Biochemist: The target is a bacterial BrnT family toxin: MANAVFADSAFTHGYREEDFYELLAGRYLKDRSRRGFEAVYELLGRNFAGDYLHIVYRVLPDARVRVFHMARMTDTQKRLYQKRLQR

The starting nanobody is: QVQLVETGGGLVQPGGSLRLSCTASGFTFSRNAMRWVRQAPGKGLEWLSGISGSGGYATYADSVKGRFTISRDNAKNTLYLQMNSLQPDDTAVYFCAAIIDPGGYTSSWSEAPEYWGQGTQVTVSS

Co-folded model of the target and the binder:
């Protein structure tokens, strides 16, 4: 994953830049977001504190990643994540 | 084929230092985050540190923060872990690992593939 830039909205749920990189350093699930027509992707993973995180980012025209949402997984997302990783 | 090969392990006295290396091949090294993980005798895997593809951002587990430094040289396809102030409970097999983003979209909620090296033994003993 290329270097990321972070929108202010990425921080509104109490997570920080470190949480994004912690998630990427472990096992995570990726899907394309249904929010738009462009390169927007969603991640389900965990930070080092063990929080279950949902992260949304878009790929910019210059190939950088712009993160605009970092929050705790919903219960549905957590169940999906746990089922797929079976740990 | 993705290959990760760790070197630099060995025997060291408490308070000592080691630098581990991990040489990568078979993927675009500079585009992928890398990490270090260890496994102490009879214990599970412990994540230690991760670094962004460019090297611009690094994170650390609390257990090693301030003592260990992750870095990378993208021209040499090599990841490093500088370990200082080693203690007996740092004794473990140390692995480098990569989660390789497949790029774009392949299938709904697919797991990014994970690759590991063979590990290198670090023993801290008085």
């Amino acid at each position: 994953m290329a270097n990321a830039v972070f929108a202010d909205s990425a921080f509104t749920h109490g997570y920080r830049e470190e949480d994004f990189y912690e998630l990427l350093a472990g096992r995570y699930l990726k899907d394309r977001s249904r929010r738009g027509f462009e390169a927007v992707y969603e991640l389900l993973g965990r930070n080092f504190a063990g929080d279950y995180l949902h992260i949304v980012y878009r790929v910019l025209p210059d190939a950088r990643v712009r993160v605009f949402h970092m929050a705790r997984m919903t219960d549905t997302q957590k169940r999906l994540y746990q089922k797929r990783l079976q740990r | 084929q993705v290959q990760l090969v760790e070197t630099g392990g060995g025997l060291v006295q408490p308070g000592g230092s080691l630098r581990l290396s991990c040489t990568a091949s078979g993927f675009t090294f500079s585009r992928n985050a890398m990490r270090w993980v260890r496994q102490a005798p009879g214990k599970g895997l412990e994540w230690l540190s991760g670094i962004s593809g460019s090297g611009g951002y690094a994170t650390y587990a609390d257990s090693v923060k301030g003592r260990f430094t992750i870095s990378r040289d993208n021209a040499k396809n090599t990841l490093y872990l500088q370990m200082n102030s080693l203690q007996p409970d740092d004794t473990a097999v140390y692995f480098c690992a990569a989660i390789i983003d497949p790029g774009g979209y392949t299938s709904s909620w697919s797991e990014a593939p994970e690759y590991w090296g063979q590990g290198t033994q670090v023993t801290v003993s008085s």

Structural biologist: Every structure and every verdict on binding here comes from computation, not from measurement.

Biochemist: Numbering sequentially along each chain, the first trial puts glycine in place of the binder's Ser108, in CDR3. What happens?

Structural biologist: Predicted affinity rises, and this variant becomes the baseline for comparison. Serine hydrogen-bonds to target Asp31 and, through its backbone, to target Arg84; glycine has just a backbone bond to Asp31. Binder Gly104 and Trp109 lose hydrogen bonds, while Asp101 gains one to target Tyr28 and Pro102 settles against target Lys30. Glycine's flexibility may let the loop sit more comfortably.

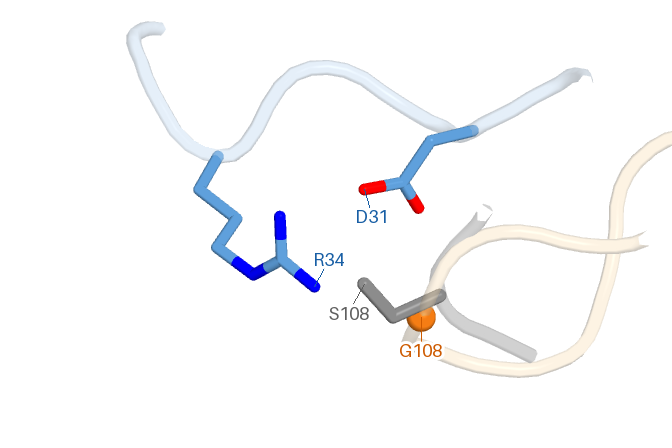
Glycine in place of Ser108, with the old side chain gray, the new residue orange, and target Asp31 and Arg34 blue. In every panel, a dashed line is a polar contact in that particular model; the text counts only contacts that most of the models share.

Biochemist: And aspartate in place of Gly104, in the same loop?

Structural biologist: The edit is computed to be favorable and is kept. Glycine only grazes target Lys30 and Tyr41, whereas aspartate rests against Tyr41. Its negative charge may also suit the nearby lysine.

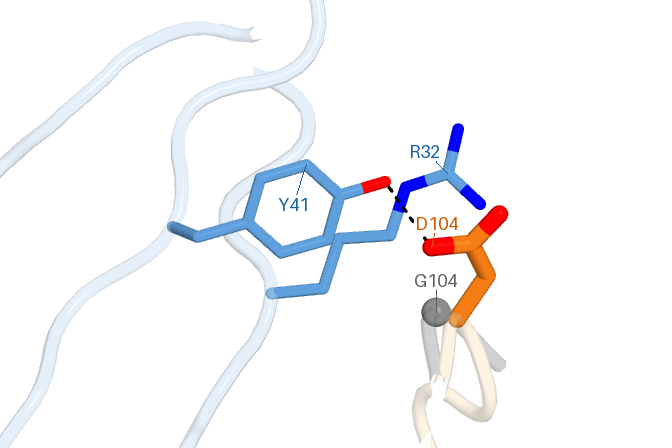
Aspartate in place of Gly104, with target Arg32 and Tyr41.

Biochemist: What about valine in place of Trp109, also in CDR3?

Structural biologist: That variant ranks lower, so the baseline stands. Tryptophan spreads across target Leu29, Lys30, Asp31, Glu42, Leu43 and Leu44 on the strands, and Leu80 on a helix. Of these, valine reaches only Leu29 and Asp31. It is hydrophobic, but probably too small for the site.

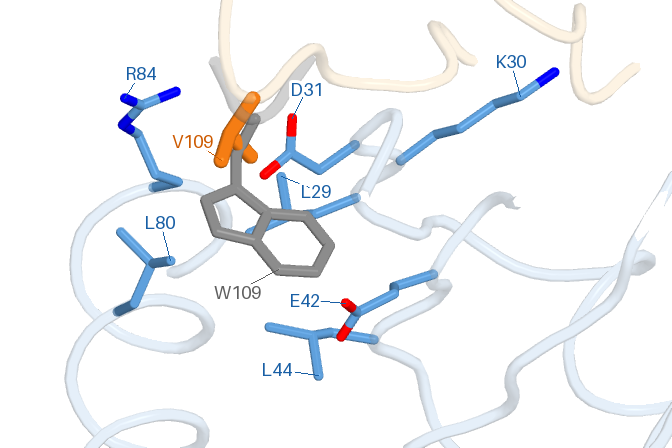
Valine in place of Trp109, with target residues including Leu29, Asp31, Leu44 and Leu80.

Biochemist: Suppose we have glutamine in place of Ser54, in CDR2, with lysine in place of Trp109?

Structural biologist: Predicted affinity falls sharply, and neither edit stays. The variant cannot be placed reliably on the target, so its contacts are unknown. Ser54 only brushes target Asn3 in the baseline, making the loss of tryptophan's broad contact the likelier cause, though this trial cannot separate the edits.

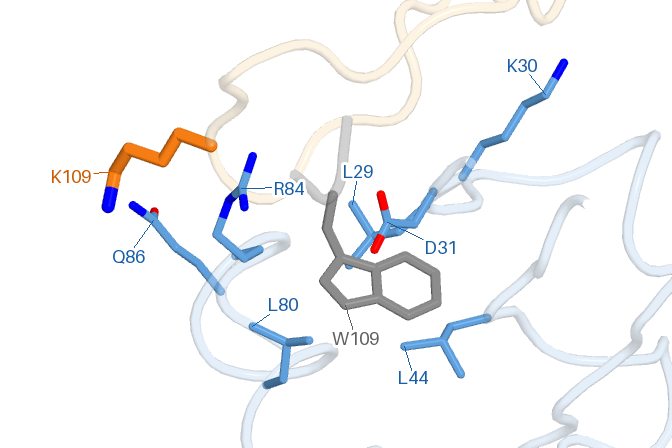
Lysine in place of Trp109, with the variant laid onto the earlier design's pose beside target Leu29, Asp31, Leu44 and Leu80.

Biochemist: How does serine in place of Ala112, in CDR3, fare?

Structural biologist: The predicted effect is positive, and serine joins the baseline. Like alanine, it lies against target Tyr28 and pairs with it backbone to backbone. Its hydroxyl adds a hydrogen bond to that residue's backbone, and its own backbone bonds to target Arg27. Binder Glu111 also gains a salt bridge with target Arg84. A small polar group plausibly secures this stretch without crowding it.

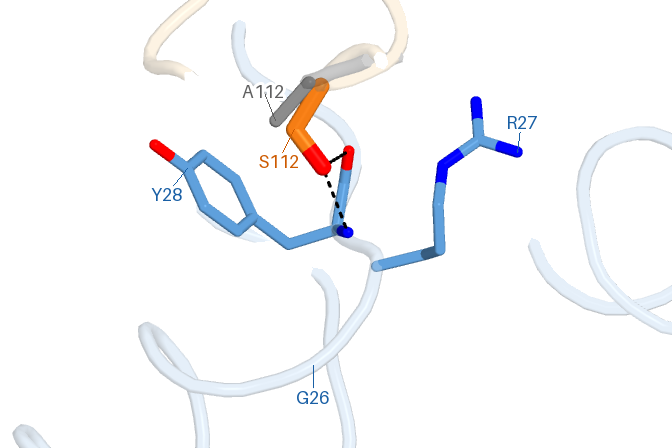
Serine in place of Ala112, with target Gly26, Arg27 and Tyr28.

Biochemist: And tyrosine in place of that Ser112?

Structural biologist: It gives a much poorer predicted binder, so serine stays. No dependable pose emerges to explain why. My inference is that the large ring cannot fit where the binder's backbone runs so close to target Tyr28.

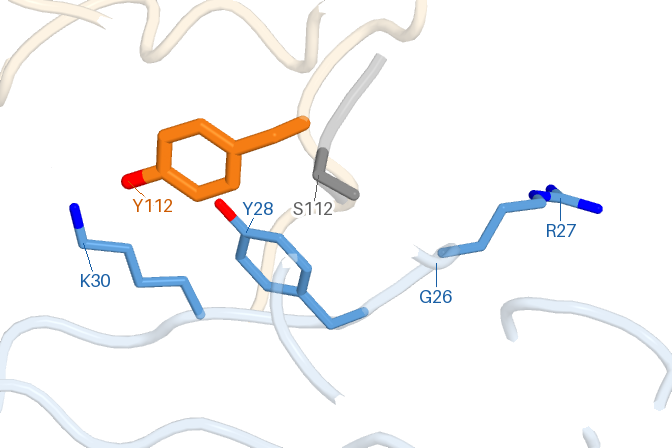
Tyrosine in place of Ser112, with target Gly26, Arg27, Tyr28 and Lys30.

Biochemist: What comes of valine in place of Gly50, in CDR2, with alanine in place of Pro113, in CDR3?

Structural biologist: The pair ranks higher, and both edits carry forward. Glycine has no consistent contact, but valine nestles against target Ala25 and Phe48, and binder Ile99 now reaches Ala25 too. Alanine gives up proline's faint touch on target Arg27, and binder Tyr57 loses its contacts with target Glu22. Covering a hydrophobic patch is a plausible explanation, but neither edit is tested alone.

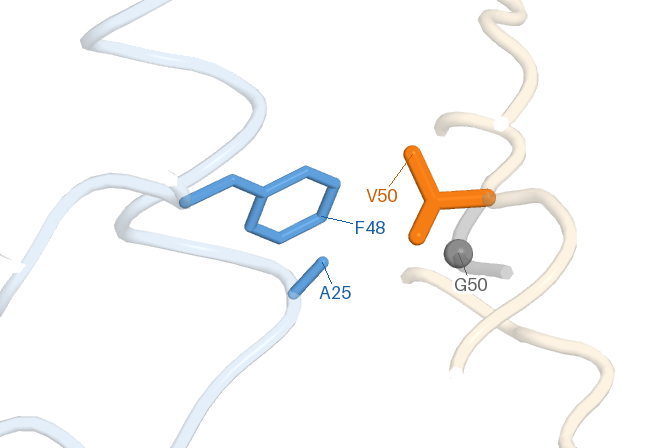
Valine in place of Gly50, with target Ala25 and Phe48.

Biochemist: Within CDR3, what about tryptophan in place of Asp104 and aspartate in place of Thr106?

Structural biologist: Together they are computed to be unfavorable and are dropped. In the current baseline, Asp104 forms a salt bridge with target Lys30 and leans on target Tyr41. Tryptophan keeps neither contact, and binder Gly103 loses its backbone bond to Lys30. Position 106 hardly meets the target either way. The lost charge pairing may matter, though either edit could contribute.

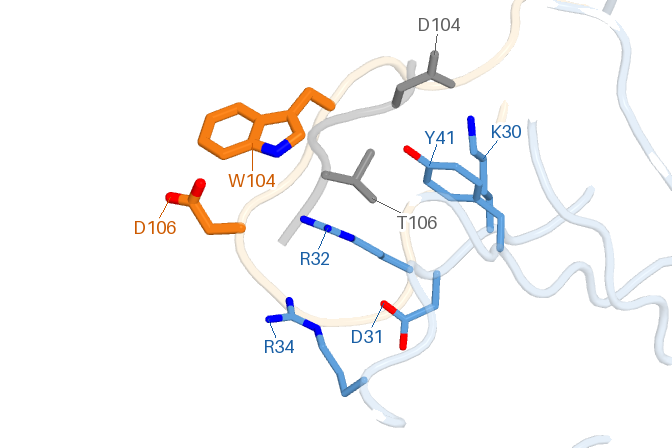
Tryptophan in place of Asp104 and aspartate in place of Thr106, with target Lys30, Asp31, Arg32, Arg34 and Tyr41.

Biochemist: What does glutamate in place of Trp109 do?

Structural biologist: The predicted effect is strongly negative, and tryptophan is retained. The ring's contacts vanish, and the modelled pose shifts, with binder Pro102 leaving target Tyr28 and Lys30. Glutamate also puts a negative charge near target Asp31, so repulsion probably compounds the loss of hydrophobic contact.

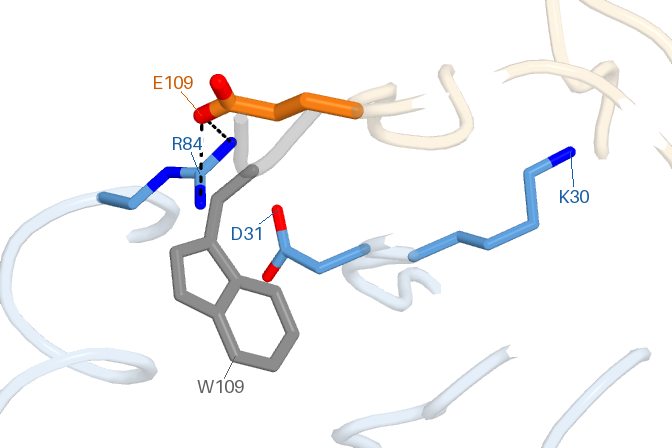
Glutamate in place of Trp109, with the old binder laid onto the new pose beside target Lys30, Asp31 and Arg84.

Biochemist: How about leucine in place of Ile99 with aspartate in place of Glu111, both in CDR3?

Structural biologist: Predicted affinity falls steeply, so the baseline is unchanged. Leucine keeps isoleucine's contacts with target Ala25 and Gly26 but misses Tyr28. Aspartate keeps glutamate's contacts with target Leu29, Arg84 and Leu85, and even adds a salt bridge with Arg27. The contacts do not explain so large a drop, and I cannot assign it to either edit.

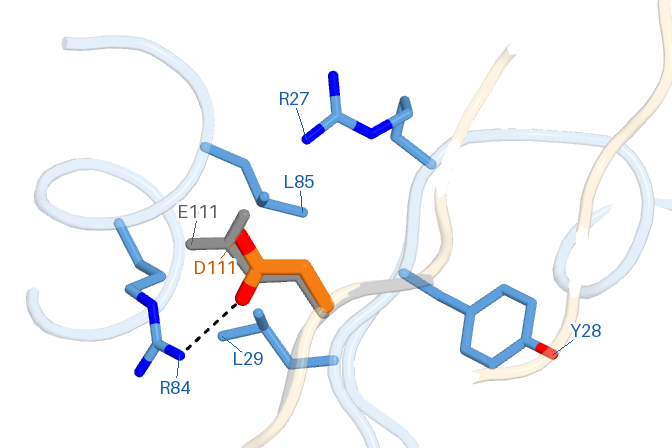
Aspartate in place of Glu111, with target Arg27, Tyr28, Leu29, Arg84 and Leu85.

Biochemist: Over in CDR1, what follows from valine in place of Asn32?

Structural biologist: The variant is a poorer predicted binder and is set aside. Asparagine skims target Met1, while valine makes no lasting contact. Farther off, binder Asp104 switches its salt bridge from target Lys30 to Arg32, and binder Arg35 and Tyr57 gain contacts. None of this offers a clear cause.

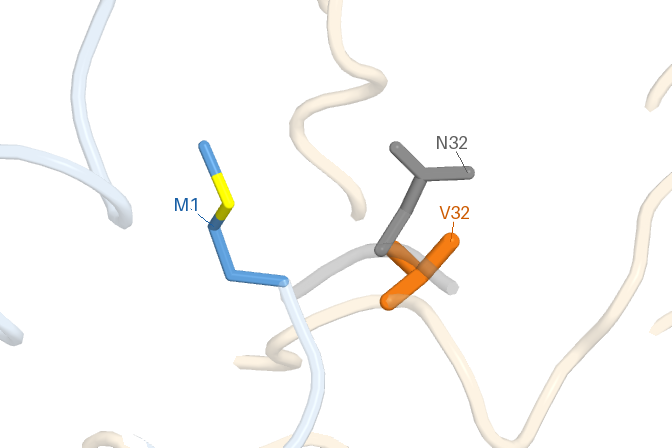
Valine in place of Asn32, with target Met1.

Biochemist: And asparagine in place of Asp101, together with glycine in place of Glu111, in CDR3?

Structural biologist: That combination ranks far lower, and both acids stay. Asparagine still touches target Tyr28 and Lys30, but cannot form aspartate's salt bridge with Lys30. Glycine loses the bridge to target Arg84 and most of the contact with Leu29 and Leu85. Binder Arg31 and Pro102 lose contacts too. Removing charges that complement the target probably hurts, though each edit's share is unknown.

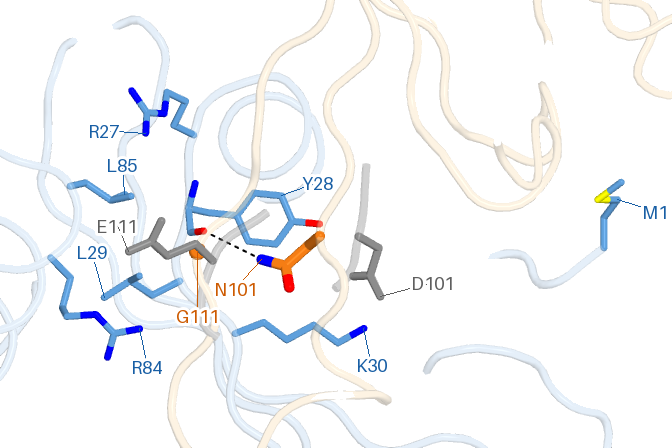
Glycine in place of Glu111 and asparagine in place of Asp101, with target residues including Tyr28, Lys30, Arg84 and Leu85.

Biochemist: What is the outcome with arginine in place of Trp109?

Structural biologist: The predicted effect is negative, so the baseline holds. Arginine forms a salt bridge with target Asp31 and still lies against Leu29 and Leu80, but loses tryptophan's contacts with target Lys30, Glu42 and Leu44. A matching charge apparently cannot make up for the broad, flat ring.

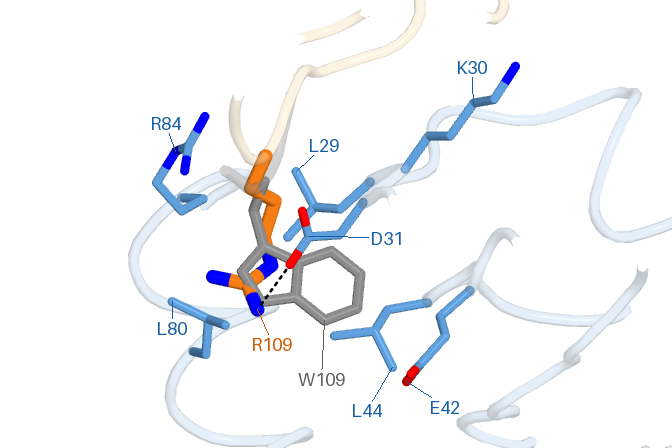
Arginine in place of Trp109, with target residues including Leu29, Asp31, Glu42, Leu44 and Leu80.

Biochemist: Consider valine in place of Arg35, in CDR1, with tyrosine in place of Gly108, in CDR3.

Structural biologist: This pair is computed to be highly unfavorable and is not kept. Valine touches target Ala25 but cannot make arginine's hydrogen bond to its backbone. Tyrosine, like glycine in this baseline, makes only glancing contact, and binder Glu111 loses its salt bridge with target Arg84. The missing hydrogen bond, a less flexible CDR3, or both could be responsible.

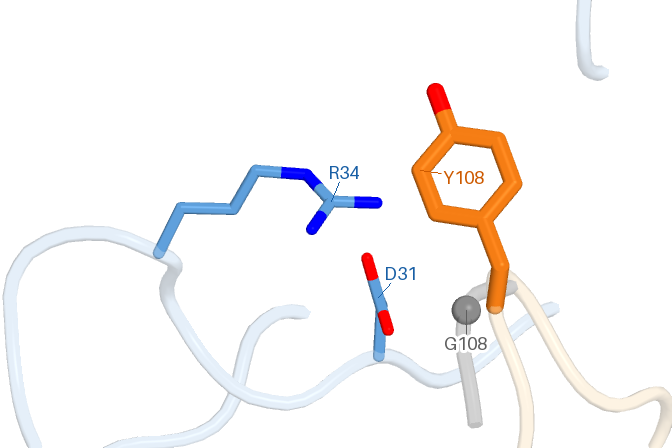
Tyrosine in place of Gly108, with target Asp31 and Arg34.

Biochemist: How does tyrosine in place of Pro102, in CDR3, compare?

Structural biologist: Predicted affinity falls a long way, and proline remains. Proline sits against target Tyr28 and Lys30, whereas tyrosine finds no stable partner. Its neighbors also lose contacts: Asp101 its hydrogen bond to target Tyr28, Gly103 its backbone bond to target Lys30, and Asp104 its contact with target Tyr41. Proline's rigid ring probably shapes this whole segment.

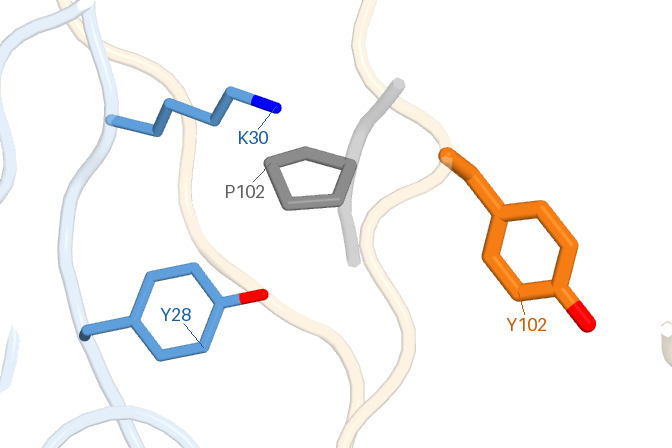
Tyrosine in place of Pro102, with target Tyr28 and Lys30.

Biochemist: And glutamate in place of Arg35, in CDR1?

Structural biologist: It ranks lower, so arginine stays. Glutamate touches target Ala25 without bonding to its backbone, and binder Val50 loses contact with target Phe48. Like valine, glutamate has no side-chain hydrogen-bond donor, which suggests that arginine's ability to donate one matters here.

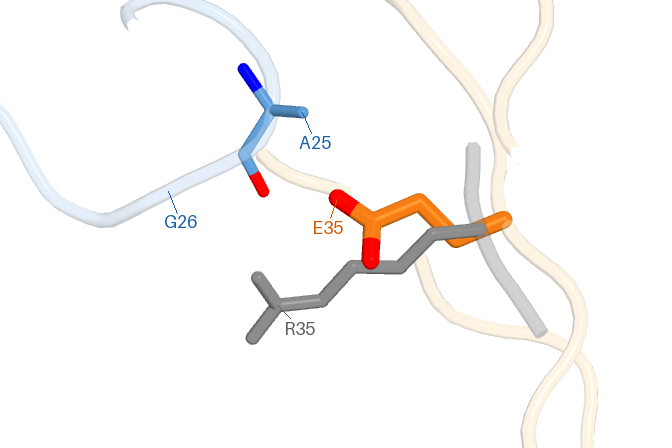
Glutamate in place of Arg35, with target Ala25 and Gly26.

Biochemist: Which design comes out best overall?

Structural biologist: The one carrying valine in place of Gly50, aspartate in place of Gly104, glycine in place of Ser108, serine in place of Ala112 and alanine in place of Pro113. It ranks far higher than the start, and its interface is predicted with confidence.

Its sequence is: QVQLVETGGGLVQPGGSLRLSCTASGFTFSRNAMRWVRQAPGKGLEWLSVISGSGGYATYADSVKGRFTISRDNAKNTLYLQMNSLQPDDTAVYFCAAIIDPGDYTSGWSESAEYWGQGTQVTVSS

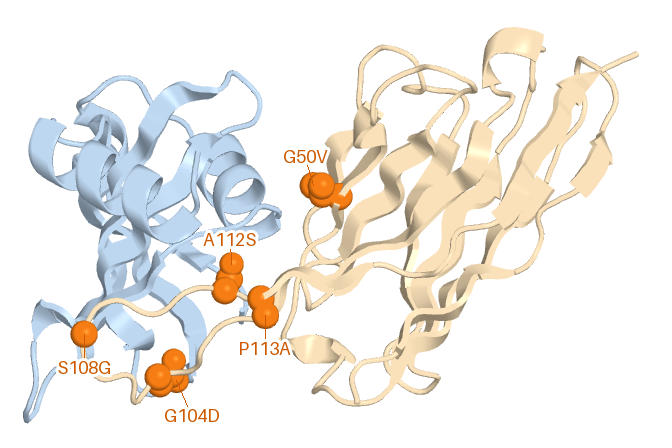
The whole final complex, with the target pale blue, the binder pale orange and the side chains that differ from the start as orange spheres.

Biochemist: So what does this target want from a binder?

Structural biologist: The predictions favor a CDR3 that runs closely along target residues 28 to 31, with binder Ser110 and Ser112 pairing backbone to backbone with target Lys30 and Tyr28. They favor tryptophan at binder position 109 to cover target Leu29, Leu44 and Leu80, proline at 102, glycine at 108 and a small hydroxyl side chain at 112. Acidic residues at 101 and 104 complement target Lys30, and glutamate at 111 meets target Arg84, although much of that evidence comes from paired edits.

Around target Ala25, the preferred design offers arginine at 35 as a hydrogen-bond donor, with hydrophobic Ile99 and Val50, the latter also reaching target Phe48. Those hydrophobic choices likewise rest on paired edits.

The predictions disfavor small or charged replacements for Trp109, bulky rings at 102 or 112, glutamate at 35, valine at 32, and removing the charges at 101 and 111 together. Even conservative edits call for care, since leucine at 99 combined with aspartate at 111 greatly lowers predicted affinity despite an added salt bridge.